The target is GTP cyclohydrolase II, or possibly one domain of it. Its binding site is largely helical, with aromatic and aliphatic side chains bordered by loops and a few charges.

Target sequence: MSFTRIIDSFKNEYRWLSNFWVYDEKTGMTVEHHYQAAKATNAEDYSRILMAPNPYEAKKLGGQIVCRSDWNDVKLVLMEYFVKEKFIWNAQLAAKLKATSDALLVEGNTWGDKFWGVCDGEGQNHLGKILMRVRDEFL

The starting design is a 63-residue minibinder: MTEALKNMTREQRRELYRLVRKAKREGKSYVELFQLVQSYFKEHGLPGFSIDTFLEVMARIRQ

Backbone model:
């Protein structure tokens, strides 16, 4: 696999790649809201997380609710769906993602997430893989 | 397709998708869209509504 460059931090000019990016200013909606809400086993928890005032509160609530028992089986598919929706329905964001061309996208982090990203040089980088799949296969 | 959607008639699915597409075009929030689908299932006595059912409806109306 060949990449012309690496984007390994979803900060500053690449902040819009983050799941915490508000992509609907009317509602404050983020991918994080959708991801955390999808853990819910009932309508009340689902709605409460979607209505969180920011993605940090959505994440906090998602850690407090009773999580669906099959979460580890579905979280990858659901994350891909939510990330895809963020980009295919928002033309400006879609254009920015396409403009990364064939760059390697890596969610570098300092908080230890080695499933979705890379920390201390280690990780599966599932979020980066999803972003590149959306860019290359759906845009 | 989830069992909940498979158990609907084709006409019920078409009507539900139309209602949700219309509400989405009108700028309804995701919570309002969720409540719309949930209410449709309740009002028509349709079993098996879940969050996954709603997410599948949202995926289907994209097409």

Binder helix 3 sets Tyr30, Val31 and Phe34 against target His34, Ala43, Tyr46, Leu50 and Met51. Helix 4 lays Ile51, Phe54, Leu55 and Ala59 across target Ala40, Tyr46, Tyr81 and Phe82. All structures and binding effects here are computed, not measured. Each mutation is in the binder, and each variant is compared with its parent, the best design so far.

## Variant 1: V37A/M58R

The predicted verdict on V37A/M58R is improved binding. Met58, in helix 4, only grazes target Tyr81, whereas arginine hydrogen-bonds to target His34 and Tyr46 and forms a salt bridge with Glu85. Position 37 makes no steady contact either way, so the arginine is the likelier cause, though it is not tested alone. Both mutations carry forward.

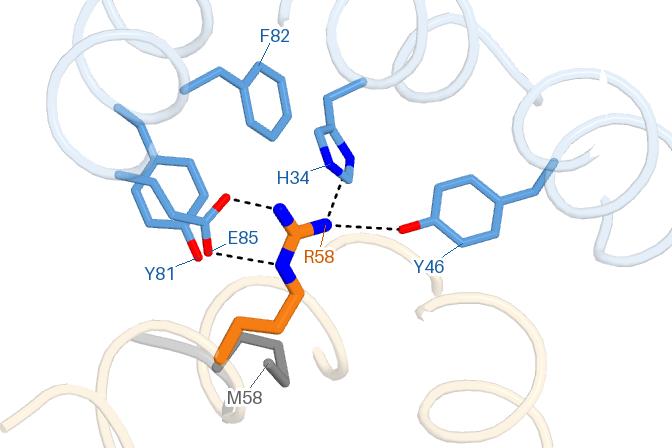
M58R near target His34, Tyr46 and Glu85, with the old side chain gray, the new one orange and target residues blue. Here and below, any dashes link polar atoms that lie close in one sampled model; a bond that most other predictions lack is treated as absent in the text.

## Variant 2: F54V

With F54V, the binder is expected to bind far worse. Phe54 packs against target Tyr46, and with valine no reliable complex emerges. A short, branched side chain probably cannot fill the space the ring occupies.

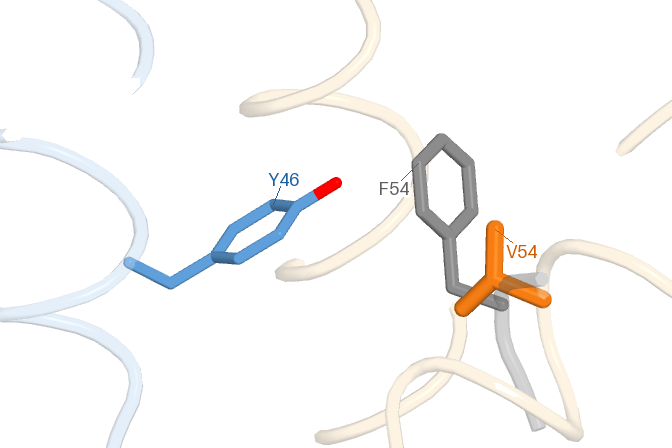
F54V beside target Tyr46.

## Variant 3: Y30R

Y30R is computed to reduce affinity sharply. Tyr30 rests on target Met29 and His34, while the arginine variant finds no convincing binding mode. A long, charged side chain may be hard to accommodate on this fairly nonpolar patch.

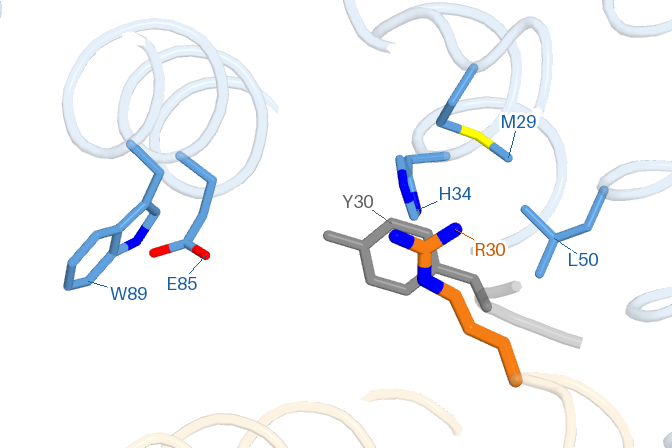
Y30R with target Met29, His34 and Leu50.

## Variant 4: S29N/L55F

S29N/L55F leaves the modelled hold on the target much looser. Leu55 packs on target Phe82, and phenylalanine adds Ala38, Tyr46 and Leu78. Asn29, in a loop, only brushes target Thr27 and Met51, and binder Tyr30 loses target Met29. These contacts do not explain so large a drop, and neither mutation can be singled out.

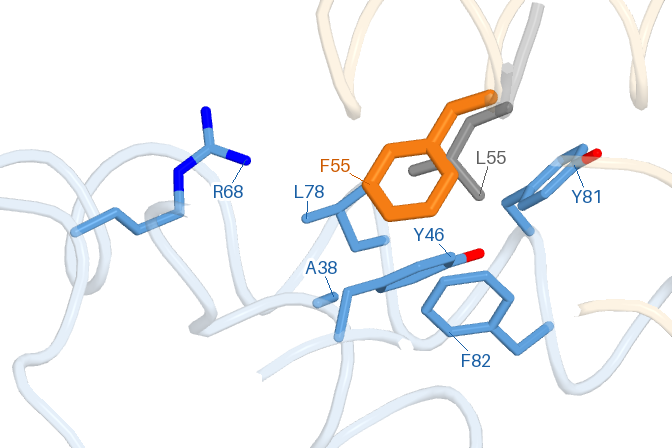
L55F among target Ala38, Tyr46, Leu78 and Phe82.

## Variant 5: Y30T/A59M

For Y30T/A59M, the prediction is better binding. Thr30 keeps target His34 and trades Met29 for Leu50, so an aromatic ring is not required here. Met59 packs on target Tyr81 as alanine did, without the backbone hydrogen bond. A closer fit at either position could be responsible, and the pair becomes part of the parent.

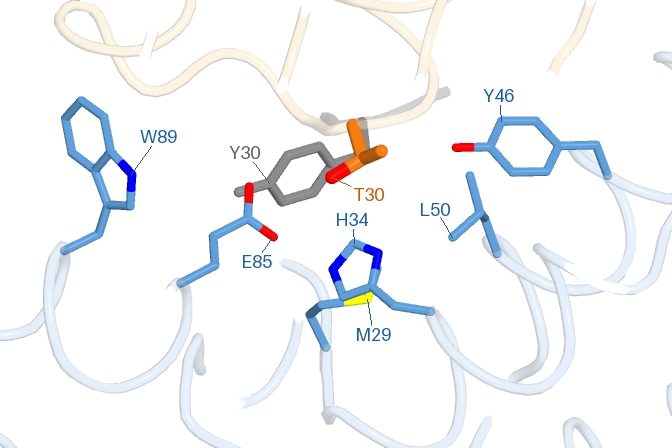
Y30T near target Met29, His34 and Leu50.

## Variant 6: I51V/R58Y

As for I51V/R58Y, the binder is predicted to bind worse. Tyr58 retains the packing on target His34, Tyr81 and Phe82, but loses the hydrogen bonds to His34 and Tyr46 and the Glu85 salt bridge. Val51, one carbon shorter than isoleucine, no longer reaches target Ala40 or Thr41. Either change could contribute.

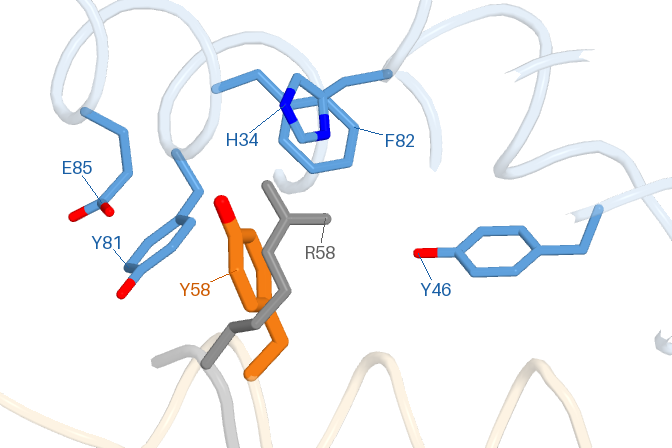
R58Y with target His34, Tyr46, Tyr81, Phe82 and Glu85.

## Variant 7: T30V/R62V

T30V/R62V comes out neutral for computed affinity. Val30 has the shape of threonine and the same partners, target His34 and Leu50, suggesting the hydroxyl matters little. Near the binder's C terminus, Val62 removes a positive charge beside target Lys84 and packs on Tyr81 and Ile88, without net benefit. The parent stays.

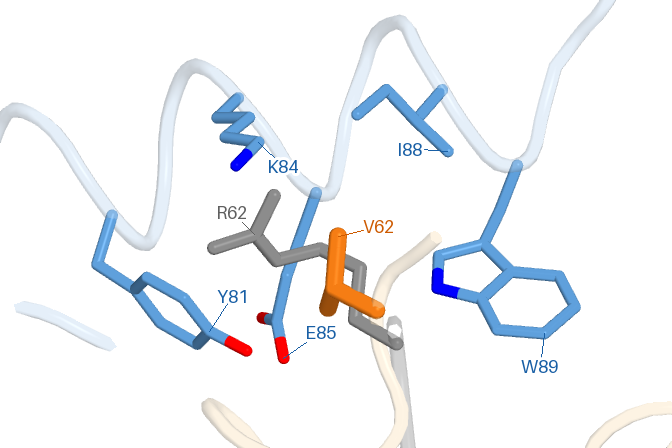
R62V near target Tyr81, Lys84 and Ile88.

## Variant 8: G27N/R58K

G27N/R58K leaves the predicted grip about as it was. That is surprising, since Lys58 loses arginine's polar network and only skims target His34 and Tyr81. There may be compensation: Asn27 makes a backbone hydrogen bond with target Lys26, and binder Arg62 picks up the Glu85 salt bridge. Neither mutation is kept.

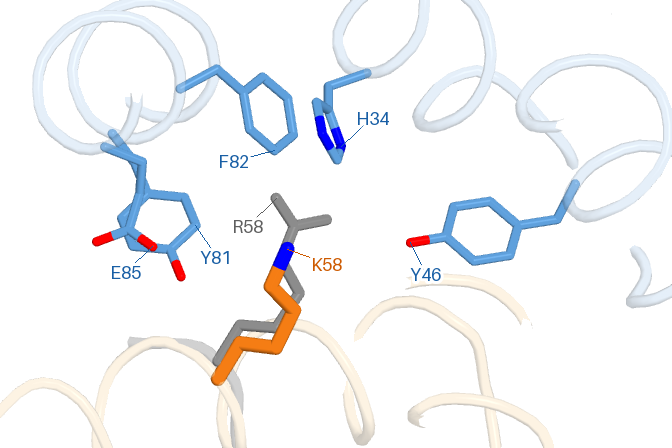
R58K with target His34, Tyr46, Tyr81 and Glu85.

## Variant 9: R25F/M59Y

Modelled binding worsens with R25F/M59Y. Phe25, in helix 2, loses arginine's glancing contact with target Trp89. Tyr59 still packs on target Tyr81 and even adds a backbone hydrogen bond. The contacts offer little explanation, although a rigid ring may fit less easily than flexible methionine.

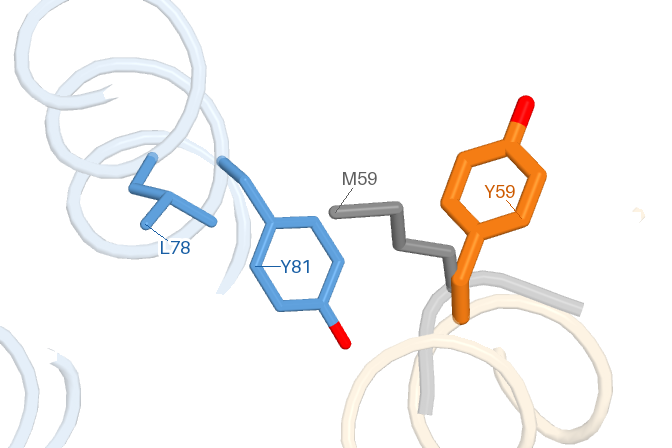
M59Y beside target Leu78 and Tyr81.

## Variant 10: R62A

With R62A alone, the binder is expected to bind better. Arg62 packs on target Tyr81 and Lys84, placing two positive charges close together, while alanine just grazes Tyr81, Ile88 and Trp89. Relief of repulsion is plausible, although valine also removed that charge with no gain when paired with T30V. Ala62 joins the parent.

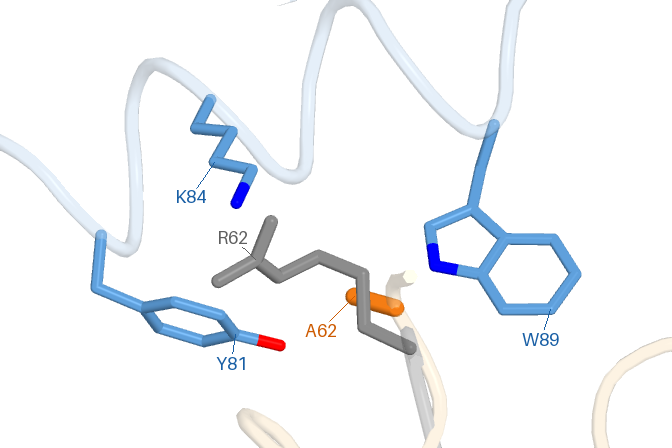
R62A near target Tyr81, Lys84 and Trp89.

## Variant 11: S29T/L55F

S29T/L55F is predicted to be affinity-neutral. Thr29 settles against target Thr27, and Phe55 again extends beyond Phe82 to Ala38, Tyr46 and Leu78, while binder Arg58 loses its packing on target His34. Phenylalanine is evidently tolerated here, so the drop in variant 4 may reflect Asn29 or the earlier parent. Neither mutation is adopted.

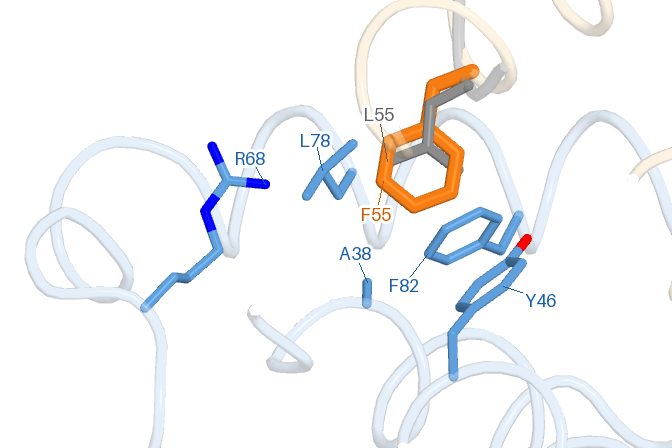
L55F with target Ala38, Tyr46, Leu78 and Phe82.

## Variant 12: R25A/M59E

R25A/M59E loosens the computed hold. Glu59 still lies on target Tyr81, but loses the backbone hydrogen bond that Met59 makes in this parent and puts a carboxylate on an aromatic surface. Ala25 gives up the light touch on target Trp89. Like variant 9, this replaces both Arg25 and Met59, so their roles cannot be separated.

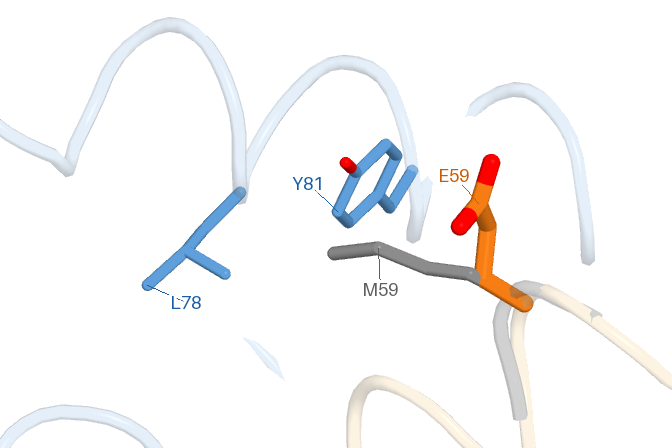
M59E beside target Leu78 and Tyr81.

## Variant 13: M8A/L55F

Predicted binding holds steady with M8A/L55F. Position 8 has no lasting target contact, which makes this a cleaner look at Phe55. The ring again gains target Ala38, Tyr46 and Leu78 as binder Arg58 loses its packing on target His34, and the effects may cancel. Leu55 remains.

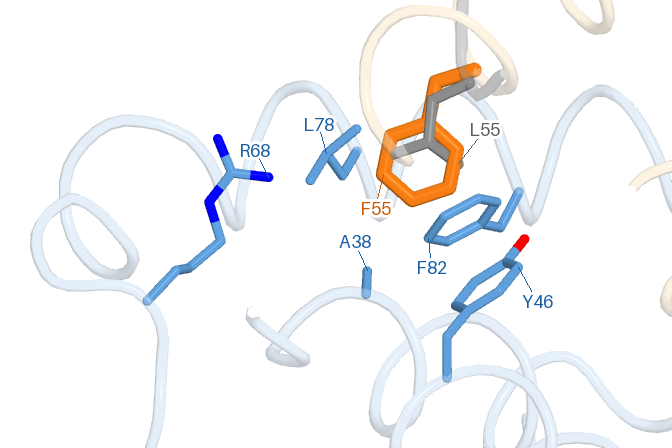
L55F against target Ala38, Tyr46, Leu78 and Phe82.

## Variant 14: K6R/E56D

As for K6R/E56D, the modelled binder does about as well as before. Both swaps preserve charge, and neither position, in helices 1 and 4 respectively, engages the target before or after. The parent is unchanged.

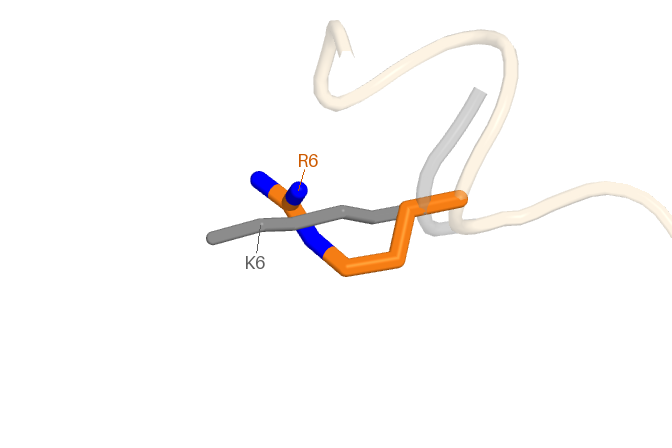
K6R, with no target residue close enough to draw.

## Variant 15: L55A

L55A brings a large loss of computed affinity. Alanine cannot reach target Phe82, and its neighbors suffer too: binder Ile51 loses target Asn42, and Arg58 loses Tyr81. Since leucine and phenylalanine can both serve, hydrophobic bulk here probably seats helix 4 on the target.

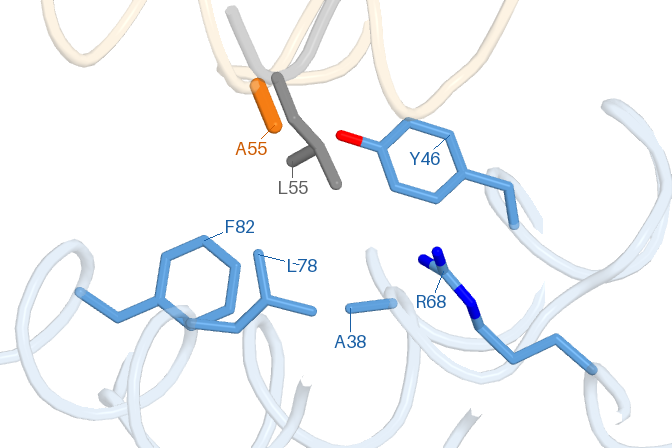
L55A with target Tyr46, Leu78 and Phe82.

## Variant 16: R21L/A62W

R21L/A62W leaves the expected hold essentially unchanged. Leu21 packs on target Trp89, which arginine only brushed, and Trp62 spreads over Tyr81, Lys84, Ile88 and Trp89. This edge of the site apparently has room for uncharged bulk but does not reward it, so the parent stays.

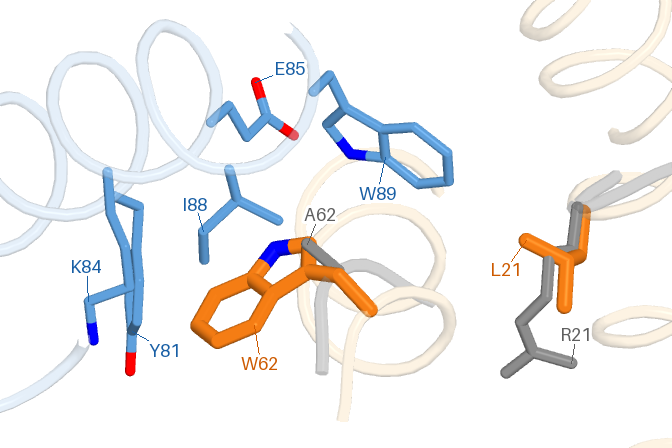
A62W and R21L near target Tyr81, Lys84, Ile88 and Trp89.

## Variant 17: F54R/L55M

For F54R/L55M, predicted binding is far worse. The parent's Phe54 and Leu55 pack on target Tyr46 and Phe82, but the variant has no dependable pose. Methionine is a mild replacement, so given the F54V result, exchanging the ring for a charge is the stronger suspect.

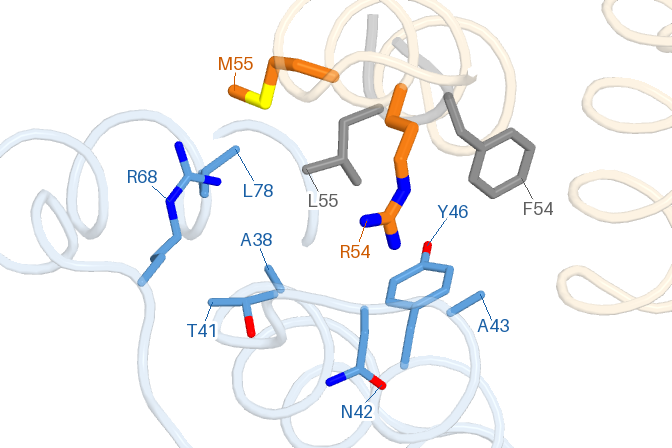
F54R and L55M laid onto the parent's pose, near target Ala38, Ala43, Tyr46 and Leu78.

## Variant 18: K24H/I51D

With K24H/I51D, the binder is again expected to bind far worse. Lys24 lies on target Trp89 and Ile51 on Ala40, Asn42 and Tyr46, whereas the variant cannot be placed with confidence. Burying aspartate where isoleucine sat is probably costly, though His24 may contribute.

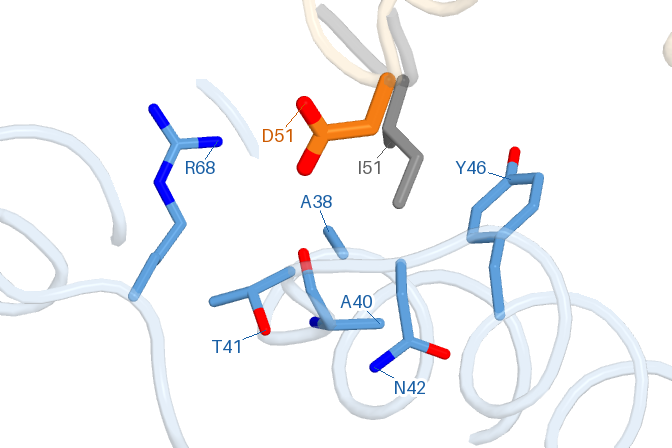
I51D laid onto the parent's pose, near target Ala40, Asn42 and Tyr46.

## What this target wants

The best design is variant 10, which carries Y30T/V37A/M58R/A59M/R62A. It has a confidently modelled interface and is predicted to bind far better than the start.

Final sequence: MTEALKNMTREQRRELYRLVRKAKREGKSTVELFQLAQSYFKEHGLPGFSIDTFLEVRMRIAQ

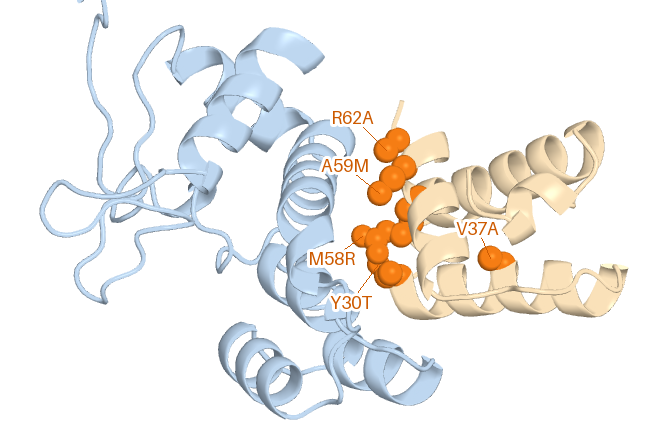
The final complex, target pale blue and binder pale orange, with side chains that differ from the start as orange spheres.

The predictions favor a hydrophobic core on helix 4, covering target Tyr46 and Phe82: phenylalanine at binder position 54, leucine or phenylalanine at 55, and probably isoleucine at 51. Binder Val31 and Phe34 extend this surface, and Asp52 pairs with target Arg68, though none of these three was varied.

Around that core, the models favor a compact, uncharged residue such as threonine or valine at binder position 30, facing target His34 and Leu50. Arginine at 58 suits target His34, Tyr46 and Glu85, although lysine is tolerated alongside Asn27. Methionine at 59 sits well on target Tyr81, and alanine suffices at 62.

The predictions argue against shrinking binder positions 54 or 55, placing arginine at 30, or keeping it at 62 beside target Lys84. With less certainty, because the mutations came in pairs, they disfavor charges at 51, 54 and 59. Extra contacts from larger side chains at 55 or 62 bring no predicted gain.